# A nanobody against an HD domain-containing protein

The starting design was a nanobody (VHH) set against a largely helical surface of an HD domain-containing protein from Eubacteriales. All structures and binding effects described here, however plausible, are computed predictions rather than measurements.

Target: MIFDNFSYIKTEPLSGDIRTDVKNILLINGRSNTYIHVANVADRNALISKTYDLDHDKCVIAGLLHDISAVIRPEDMLKYAYENRLEVCEAERKYPFLLHQRLSKICAVEYFNISDEEILSAIECHTTLKKCPSKYEMSLFIADKLAWDREGLPPFYEEVNAALDISLEAACYKYMEYMVDNDMILCPHDNWIEAYEQLKNMGEIA

Starting nanobody: EVQLVESGGGLVQAGGSLRLSCVASGINLEFYPLAWYRQPPGNERDWVATILLDGTKYADSVKGRFTVSRDNAKNTLYLQMNSLEPEDTATYYCWDDFGRIWGQGTLVTVSS

Co-folded model of the target and the binder:
């Protein structure tokens, strides 16, 4: 089980209520701010689920679990990936924190016994998105950006929210366009680049 | 236990310089996406600069005047602020974007 690889991670028996279990694990590992974030993302993703007729419980679970690997130190993520023969791309090698999305999926499977592929795939690409994204993947990607846990609203909030009234694809594209136009990406992941180019081409046709 | 502690704030004349420090404990600062934010009196926190490994980004309002840097041996993040203006008056915060942890802040007052 993934947590057994890290002597500093504390665990407790699961209650069977996912929100309680995620909160408890994050809090006992000193990550209360991460719990506030994932709870806000889960709540926002639940709202999107109503608009786009997605499964409410899947969207809540994906939101709660998407950053569960935050209990793992970033400097340990790359070593874990190599020892477990995960393929590591150049962006992940240079910026190991990008592995948190893939490790959160592994935590969801191994510790929380999640088997739903729509939940797991959304978690696995929640930072980078990917080419031909599902509605669950786009929903979580956007919920994560809009559920701002800092003071005020994100600078892209009005534009992304307006685009979200049109489609999930439009919202994802508007956020990505903001990041490109403002030169805010240090080393883009290949999945991010491919998703952006695909969504950009869709917007140019429409 | 992760903590970020800022220091180096104070009163400075317009056109002056200050160097802020943020000392990290409980994390290896080298591998974390770190940022400086500032909160002007009565306003929200504004992004100032980000550093991750050897990559840096700056808000337009501070480009060319502020420089973010890191000393991995001292586990310390720095903000060198030059050509200070009264509009730079704020409490400056160190932020760990991965851990979602703020420092306590250090006040910078720039007098005209």
């Amino acid at each position: 089980m993934i947590f057994d690889n890290f002597s500093y991670i504390k665990t407790e028996p699961l209650s069977g209520d996912i929100r309680t279990d995620v909160k408890n694990i994050l809090l006992i590992n000193g990550r209360s701010n991460t719990y506030i974030h994932v709870a806000n993302v889960a709540d926002r993703n639940a709202l999107i689920s109503k608009t786009y007729d997605l499964d409410h419980d899947k969207c809540v679970i994906a939101g709660l679990l998407h950053d569960i690997s935050a209990v793992i130190r970033p400097e340990d993520m790359l070593k874990y990936a190599y020892e477990n023969r995960l393929e590591v791309c150049e962006a992940e090698r240079k910026y190991p924190f990008l592995l948190h999305q893939r490790l959160s999926k592994i935590c969801a499977v191994e510790y929380f016994n999640i088997s739903d592929e729509e939940i797991l795939s959304a978690i696995e690409c929640h930072t980078t998105l990917k080419k031909c994204p599902s509605k669950y993947e786009m929903s979580l990607f956007i919920a994560d950006k809009l559920a701002w846990d800092r003071e005020g609203l994100p600078p892209f909030y009005e534009e992304v929210n307006a685009a979200l009234d049109i489609s999930l694809e439009a919202a994802c594209y508007k956020y990505m366009e903001y990041m490109v136009d403002n030169d805010m990406i240090l080393c883009p992941h290949d999945n991010w680049i491919e998703a952006y180019e695909q969504l950009k081409n869709m917007g140019e046709i429409a | 236990e992760v903590q970020l502690v800022e220091s180096g704030g104070g009163l400075v004349q317009a056109g002056g310089s200050l160097r802020l420090s943020c000392v990290a404990s409980g994390i290896n600062l080298e591998f974390y996406p770190l940022a400086w934010y500032r909160q002007p009196p009565g306003n929200e926190r504004d992004w100032v600069a980000t550093i991750l490994l050897d990559g840096t980004k700056y808000a337009d309002s501070v480009k060319g005047r502020f420089t973010v840097s890191r000393d991995n041996a001292k586990n310390t993040l720095y903000l060198q602020m030059n050509s200070l203006e009264p509009e730079d008056t704020a409490t400056y915060y160190c932020w760990d974007d991965f851990g979602r942890i703020w420092g306590q802040g250090t006040l910078v007052t720039v007098s005209s």

Numbering is sequential along each chain, not by an antibody scheme. In CDR1, Phe31 and Tyr32 rested on target Glu75 and Pro74. In CDR2, Leu52 touched target Tyr95, Phe97 and Leu186, while Lys57 paired with target Asp183. CDR3 placed Phe98 against target Ala70, Pro74 and Met77, and Arg100 beside target His37 and Asp149. The binder's Tyr37 and Asp97 both engaged target Arg150.

Each trial added mutations to the template, meaning the best design so far, and was compared with it.

## CDR2 and CDR3

Trial 1 combined L52D, F98L and I101Y, and was predicted to bind far worse. No reliable pose emerged, so the new contacts were unknown. Placing a carboxylate on the hydrophobic surface beneath binder Leu52 may have been costly, as may removing the ring at 98, but the effects could not be separated.

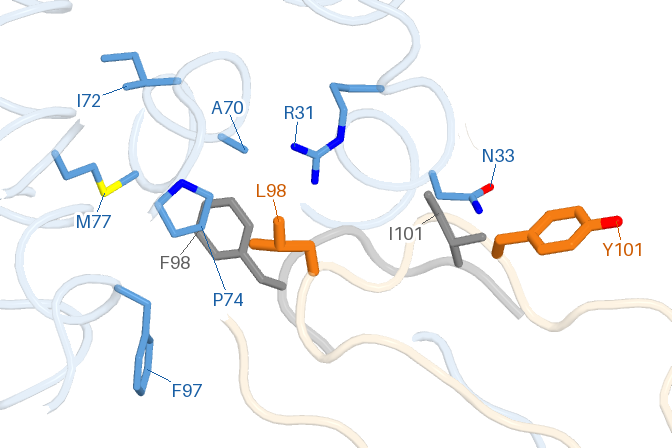
F98L and I101Y laid onto the earlier pose near target Asn33, Pro74 and Met77, with old side chains gray, new ones orange and target residues blue. Dashes in these pictures mark polar contacts in a single prediction; the text counts only contacts that most of the models share.

Trial 2, with L52F, L53R and D97E, ranked better. Binder Phe52 lay against target Tyr95 and Pro96, both good partners for an aromatic ring. Arg53 donated a hydrogen bond to the backbone of target Lys94, which the leucine had only grazed, and Glu97 preserved the salt bridge to target Arg150. No single mutation could be credited, and all three entered the template.

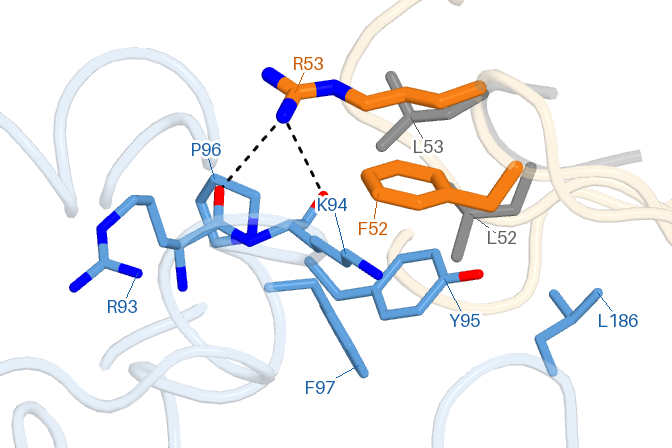
L52F and L53R beside target Lys94, Tyr95, Pro96 and Phe97.

## CDR3 and the target helices

R100K, in trial 3, left predicted binding about the same. The lysine kept the salt bridge to target Asp149 and the backbone hydrogen bond to Asn33, but lacked arginine's hydrogen bond to His37 and salt bridge to Asp67. The arginine's full network therefore seemed dispensable, although the template retained it.

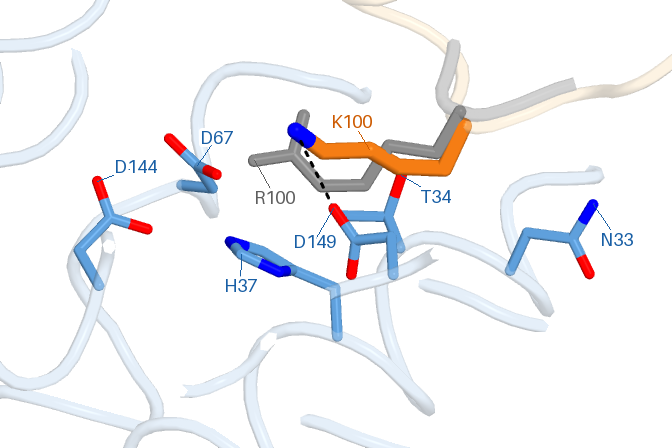
R100K among target Asn33, His37, Asp67 and Asp149.

Trial 4 introduced F52Y, W95Y and F98Y, and ranked level with the template. Binder Tyr98 kept the phenylalanine's packing and added hydrogen bonds to the backbone of target Ser69 and Ile72. Tyr52 stayed on target Tyr95, exchanging Pro96 for Phe97 and Leu186. The binder's new Tyr95, smaller than tryptophan, hardly reached target Asp149 and Arg150. Gains and losses may have cancelled, and none of the mutations was kept.

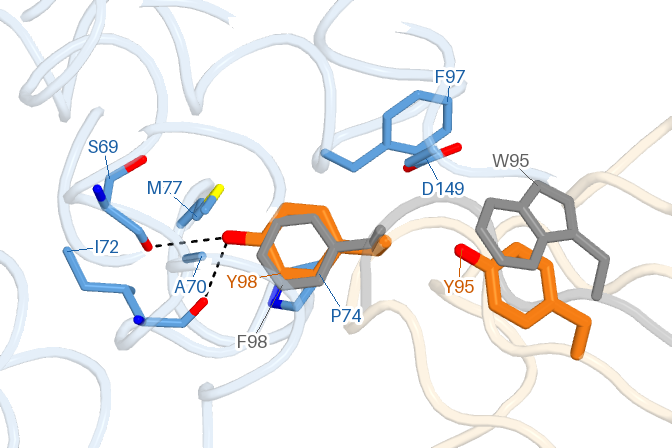
F98Y and W95Y with target Ser69, Ile72, Met77 and Asp149.

With F98L alone, in trial 5, the modelled interaction got weaker. Leucine still touched target Pro74 and Phe97 but lost Ala70 and Met77. Hydrophobicity alone was apparently insufficient, perhaps because a branched chain covered this patch less well than a flat ring.

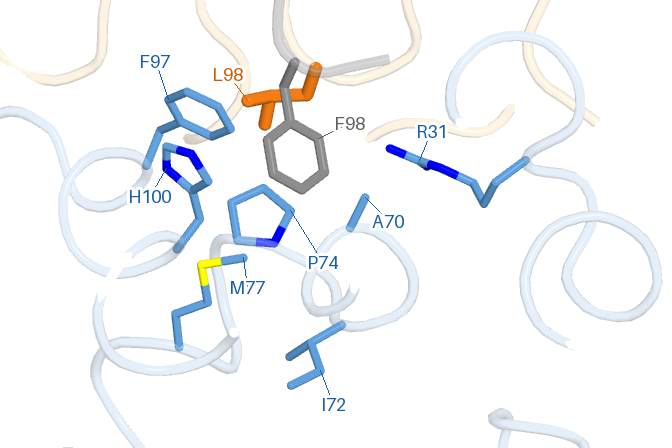
F98L facing target Ala70, Pro74, Met77 and Phe97.

## The flanking loops and polar contacts

Trial 6 made N28D, E30D and G55D, giving a better predicted binder. Where glycine had offered little contact, binder Asp55 formed a salt bridge with target Lys94. Asp30 made no lasting contact, and Asp28 sat close to the like charge of target Glu75. The new ion pair was a plausible source of the gain, though it was never tested alone. All three mutations joined the template.

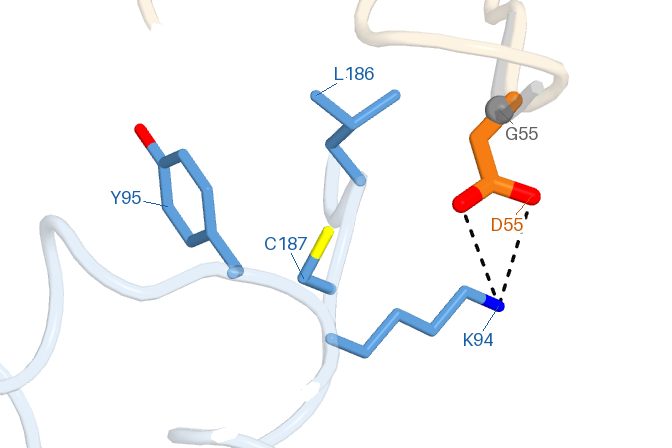
G55D near target Lys94, Tyr95 and Leu186.

T50I, R53W and F98V followed in trial 7 and ranked far worse. The model found no dependable pose. In the template, Thr50 had rested on target Leu186, Arg53 had bonded to the Lys94 backbone, and Phe98 had covered the patch around Met77. A valine too short for that patch would fit the leucine result, but the other mutations could also have contributed.

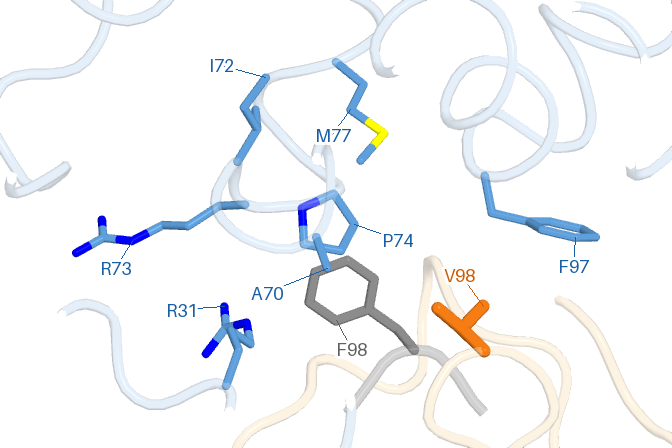
F98V beside target Ala70, Pro74 and Met77.

Trial 8 tested Y58L, and predicted binding was essentially unchanged. The tyrosine had only brushed target Asn182, and the leucine made no persistent contact, so little was at stake. The template kept Tyr58.

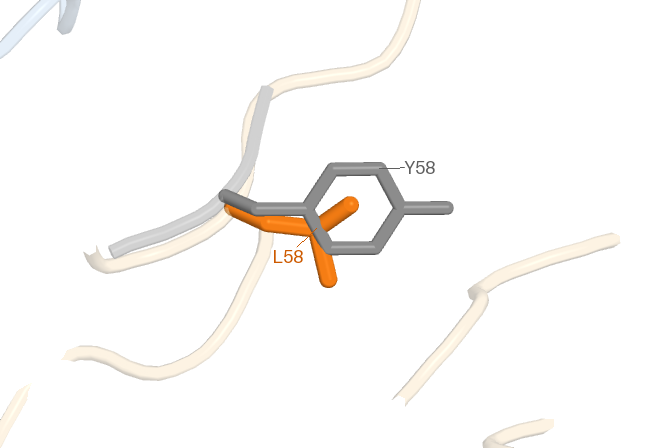
Y58L, with no target residue close enough to be drawn.

In trial 9, F31Y, G99D and R100Y together ranked about the same as the template and were not adopted. Binder Tyr31 reproduced the phenylalanine's packing on target Pro74, Glu75 and Pro96, while Asp99 remained peripheral. Tyr100 gave up the salt bridges but hydrogen-bonded to target His37 and Asp67. At least in this combination, a neutral polar ring could apparently stand in for the positive charge.

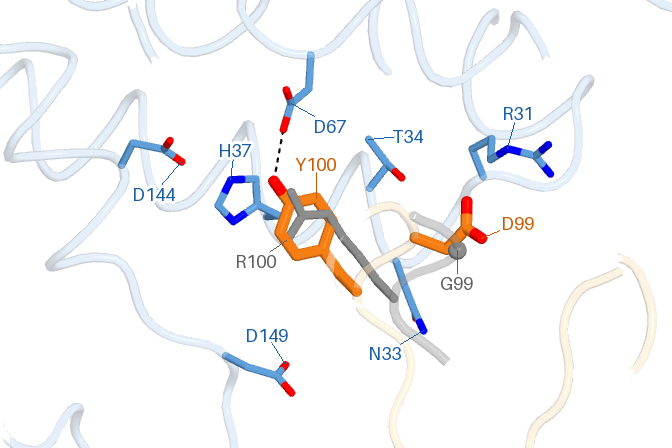
R100Y and G99D near target Asn33, His37, Asp67 and Asp149.

K57S, in trial 10, was expected to be a weaker binder. Lysine had laid its chain along target Asp183, Ile185 and Leu186 and formed a salt bridge with Asp183. Serine scarcely touched this loop, suggesting that length, charge or both mattered.

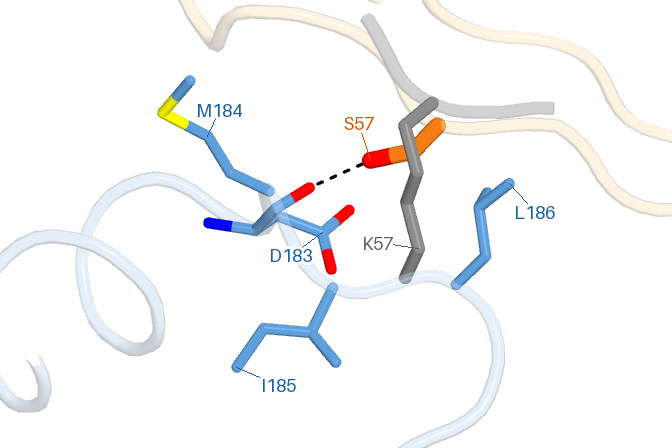
K57S opposite target Asp183, Met184, Ile185 and Leu186.

## The CDR3 tip and the Asp183 loop

Trial 11 made F98K, which was predicted to bind far worse. The lysine left target Arg31, Ala70, Pro74 and Met77 and lay against target His100 instead. Nearby, binder Arg100 lost its backbone hydrogen bond to target Asn33, and binder Trp95 came off target Arg150. A charged, flexible chain probably suited the nonpolar patch poorly and unsettled the rest of CDR3.

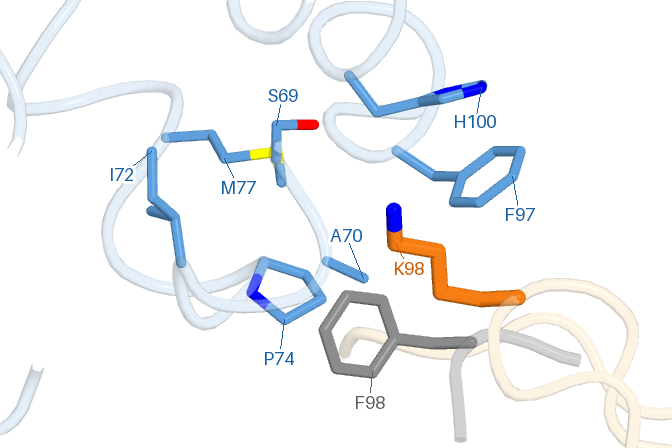
F98K with target Ala70, Pro74, Met77 and His100.

The combination R53M, F98W and R100T ranked worse in trial 12. Binder Trp98 spread more widely than phenylalanine, also reaching target Ser69, Phe97 and His100. However, Met53 traded the hydrogen bond to target Lys94 for packing on Tyr95, and Thr100 held target His37 but lost Asn33, Asp67 and Asp149. The polar losses may have outweighed the broader packing, or the larger ring may have fitted badly.

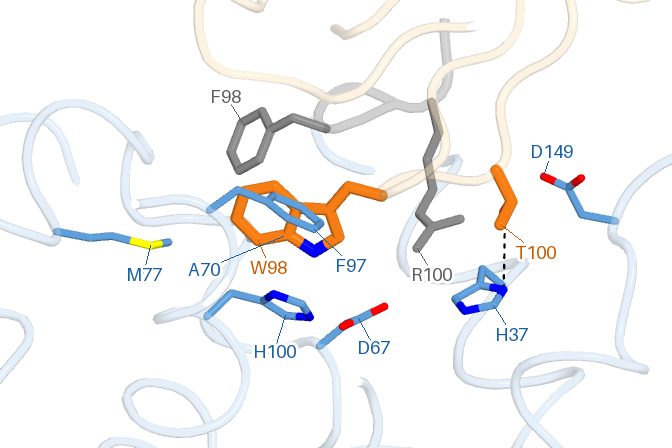
F98W and R100T among target His37, Asp67, Met77, Phe97 and Asp149.

Trial 13 brought P33G, F98S and R100H, and yielded a poorer predicted binder. Binder Gly33 gained a backbone hydrogen bond to target Tyr95, and the new histidine bonded to target His37 and Asp67, without arginine's salt bridges. Ser98 touched only target Phe97. Vacating the patch around Met77 was a likely cost, although the contacts did not explain why this variant fell less far than the one with valine.

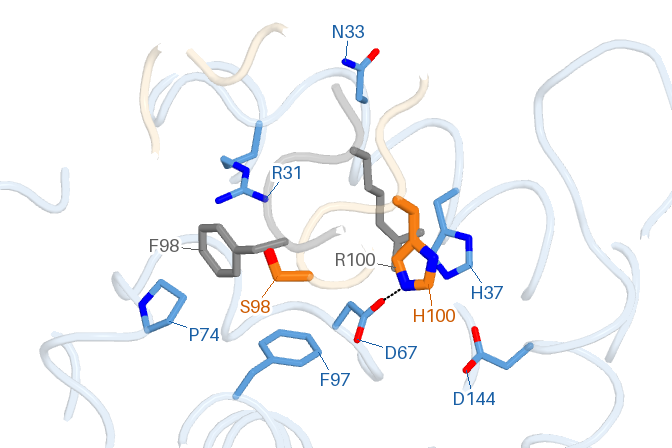
R100H and F98S near target His37, Asp67, Pro74 and Phe97.

With K57Y, in trial 14, the modelled interaction got much weaker. Tyrosine leaned on target Leu186 and hydrogen-bonded to its backbone, but lost Ile185 and the salt bridge with Asp183. Serine had lost that pairing too, which pointed to the value of lysine's charge and reach. The ring's bulk may have added a further penalty.

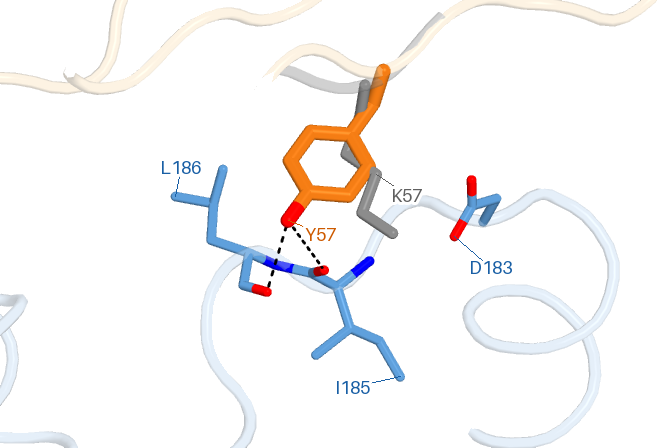
K57Y beside target Asp183, Ile185 and Leu186.

Trial 15 made G99N, and the variant was predicted to bind better. Like glycine, the asparagine only skimmed target Arg31 and Asn33, so local contacts did not explain the gain. The new contacts arose in CDR1, where Asp28 and Tyr32 settled against target Glu75 and Asp28 formed a backbone hydrogen bond to it. Replacing a flexible glycine may have steadied CDR3 and shifted the pose. The mutation was kept.

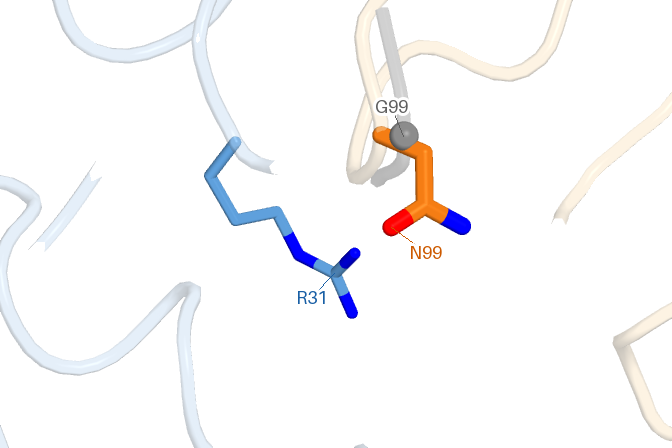
G99N next to target Arg31.

## The whole interface

The best design overall carried N28D, E30D, L52F, L53R, G55D, D97E and G99N. It ranked far better than the start, and its interface was predicted with confidence.

Final nanobody: EVQLVESGGGLVQAGGSLRLSCVASGIDLDFYPLAWYRQPPGNERDWVATIFRDDTKYADSVKGRFTVSRDNAKNTLYLQMNSLEPEDTATYYCWDEFNRIWGQGTLVTVSS

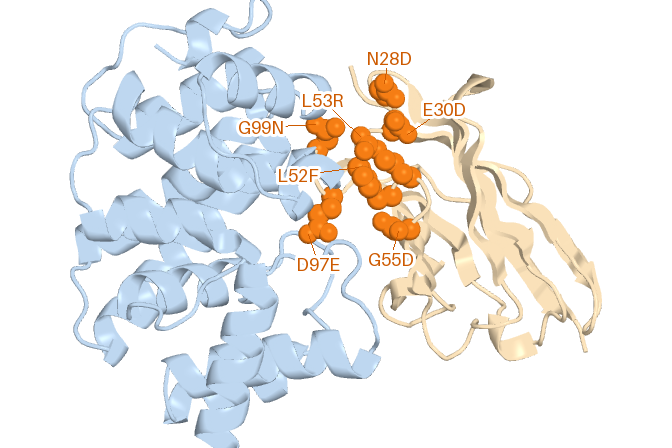
The final complex, with the target pale blue, the binder pale orange and side chains that differ from the start as orange spheres.

The clearest preferences came from single mutations at binder positions 98 and 57. The predictions favored phenylalanine at 98, covering target Ala70, Pro74 and Met77, with tyrosine tolerated in combination. At 57 they favored lysine, stretched along target Ile185 and Leu186 and paired with Asp183. Binder position 100, facing target His37, Asp67 and Asp149, was more permissive: arginine and lysine both served, as did tyrosine alongside other mutations.

In CDR2, the favored arrangement was an aromatic ring at 52 against target Tyr95 and Pro96, arginine at 53 reaching the Lys94 backbone, and aspartate at 55. These arrived in groups, so their individual worth remained uncertain, and in the final model Asp55 hydrogen-bonded to target Tyr95 instead of pairing with Lys94. Binder Phe31 and Tyr32 completed the surface over target Pro74 and Glu75, and asparagine was preferred to glycine at binder position 99.

Above all, the predictions argued against smaller or charged side chains at binder position 98, and against giving up Lys57, even for a residue that made a new hydrogen bond.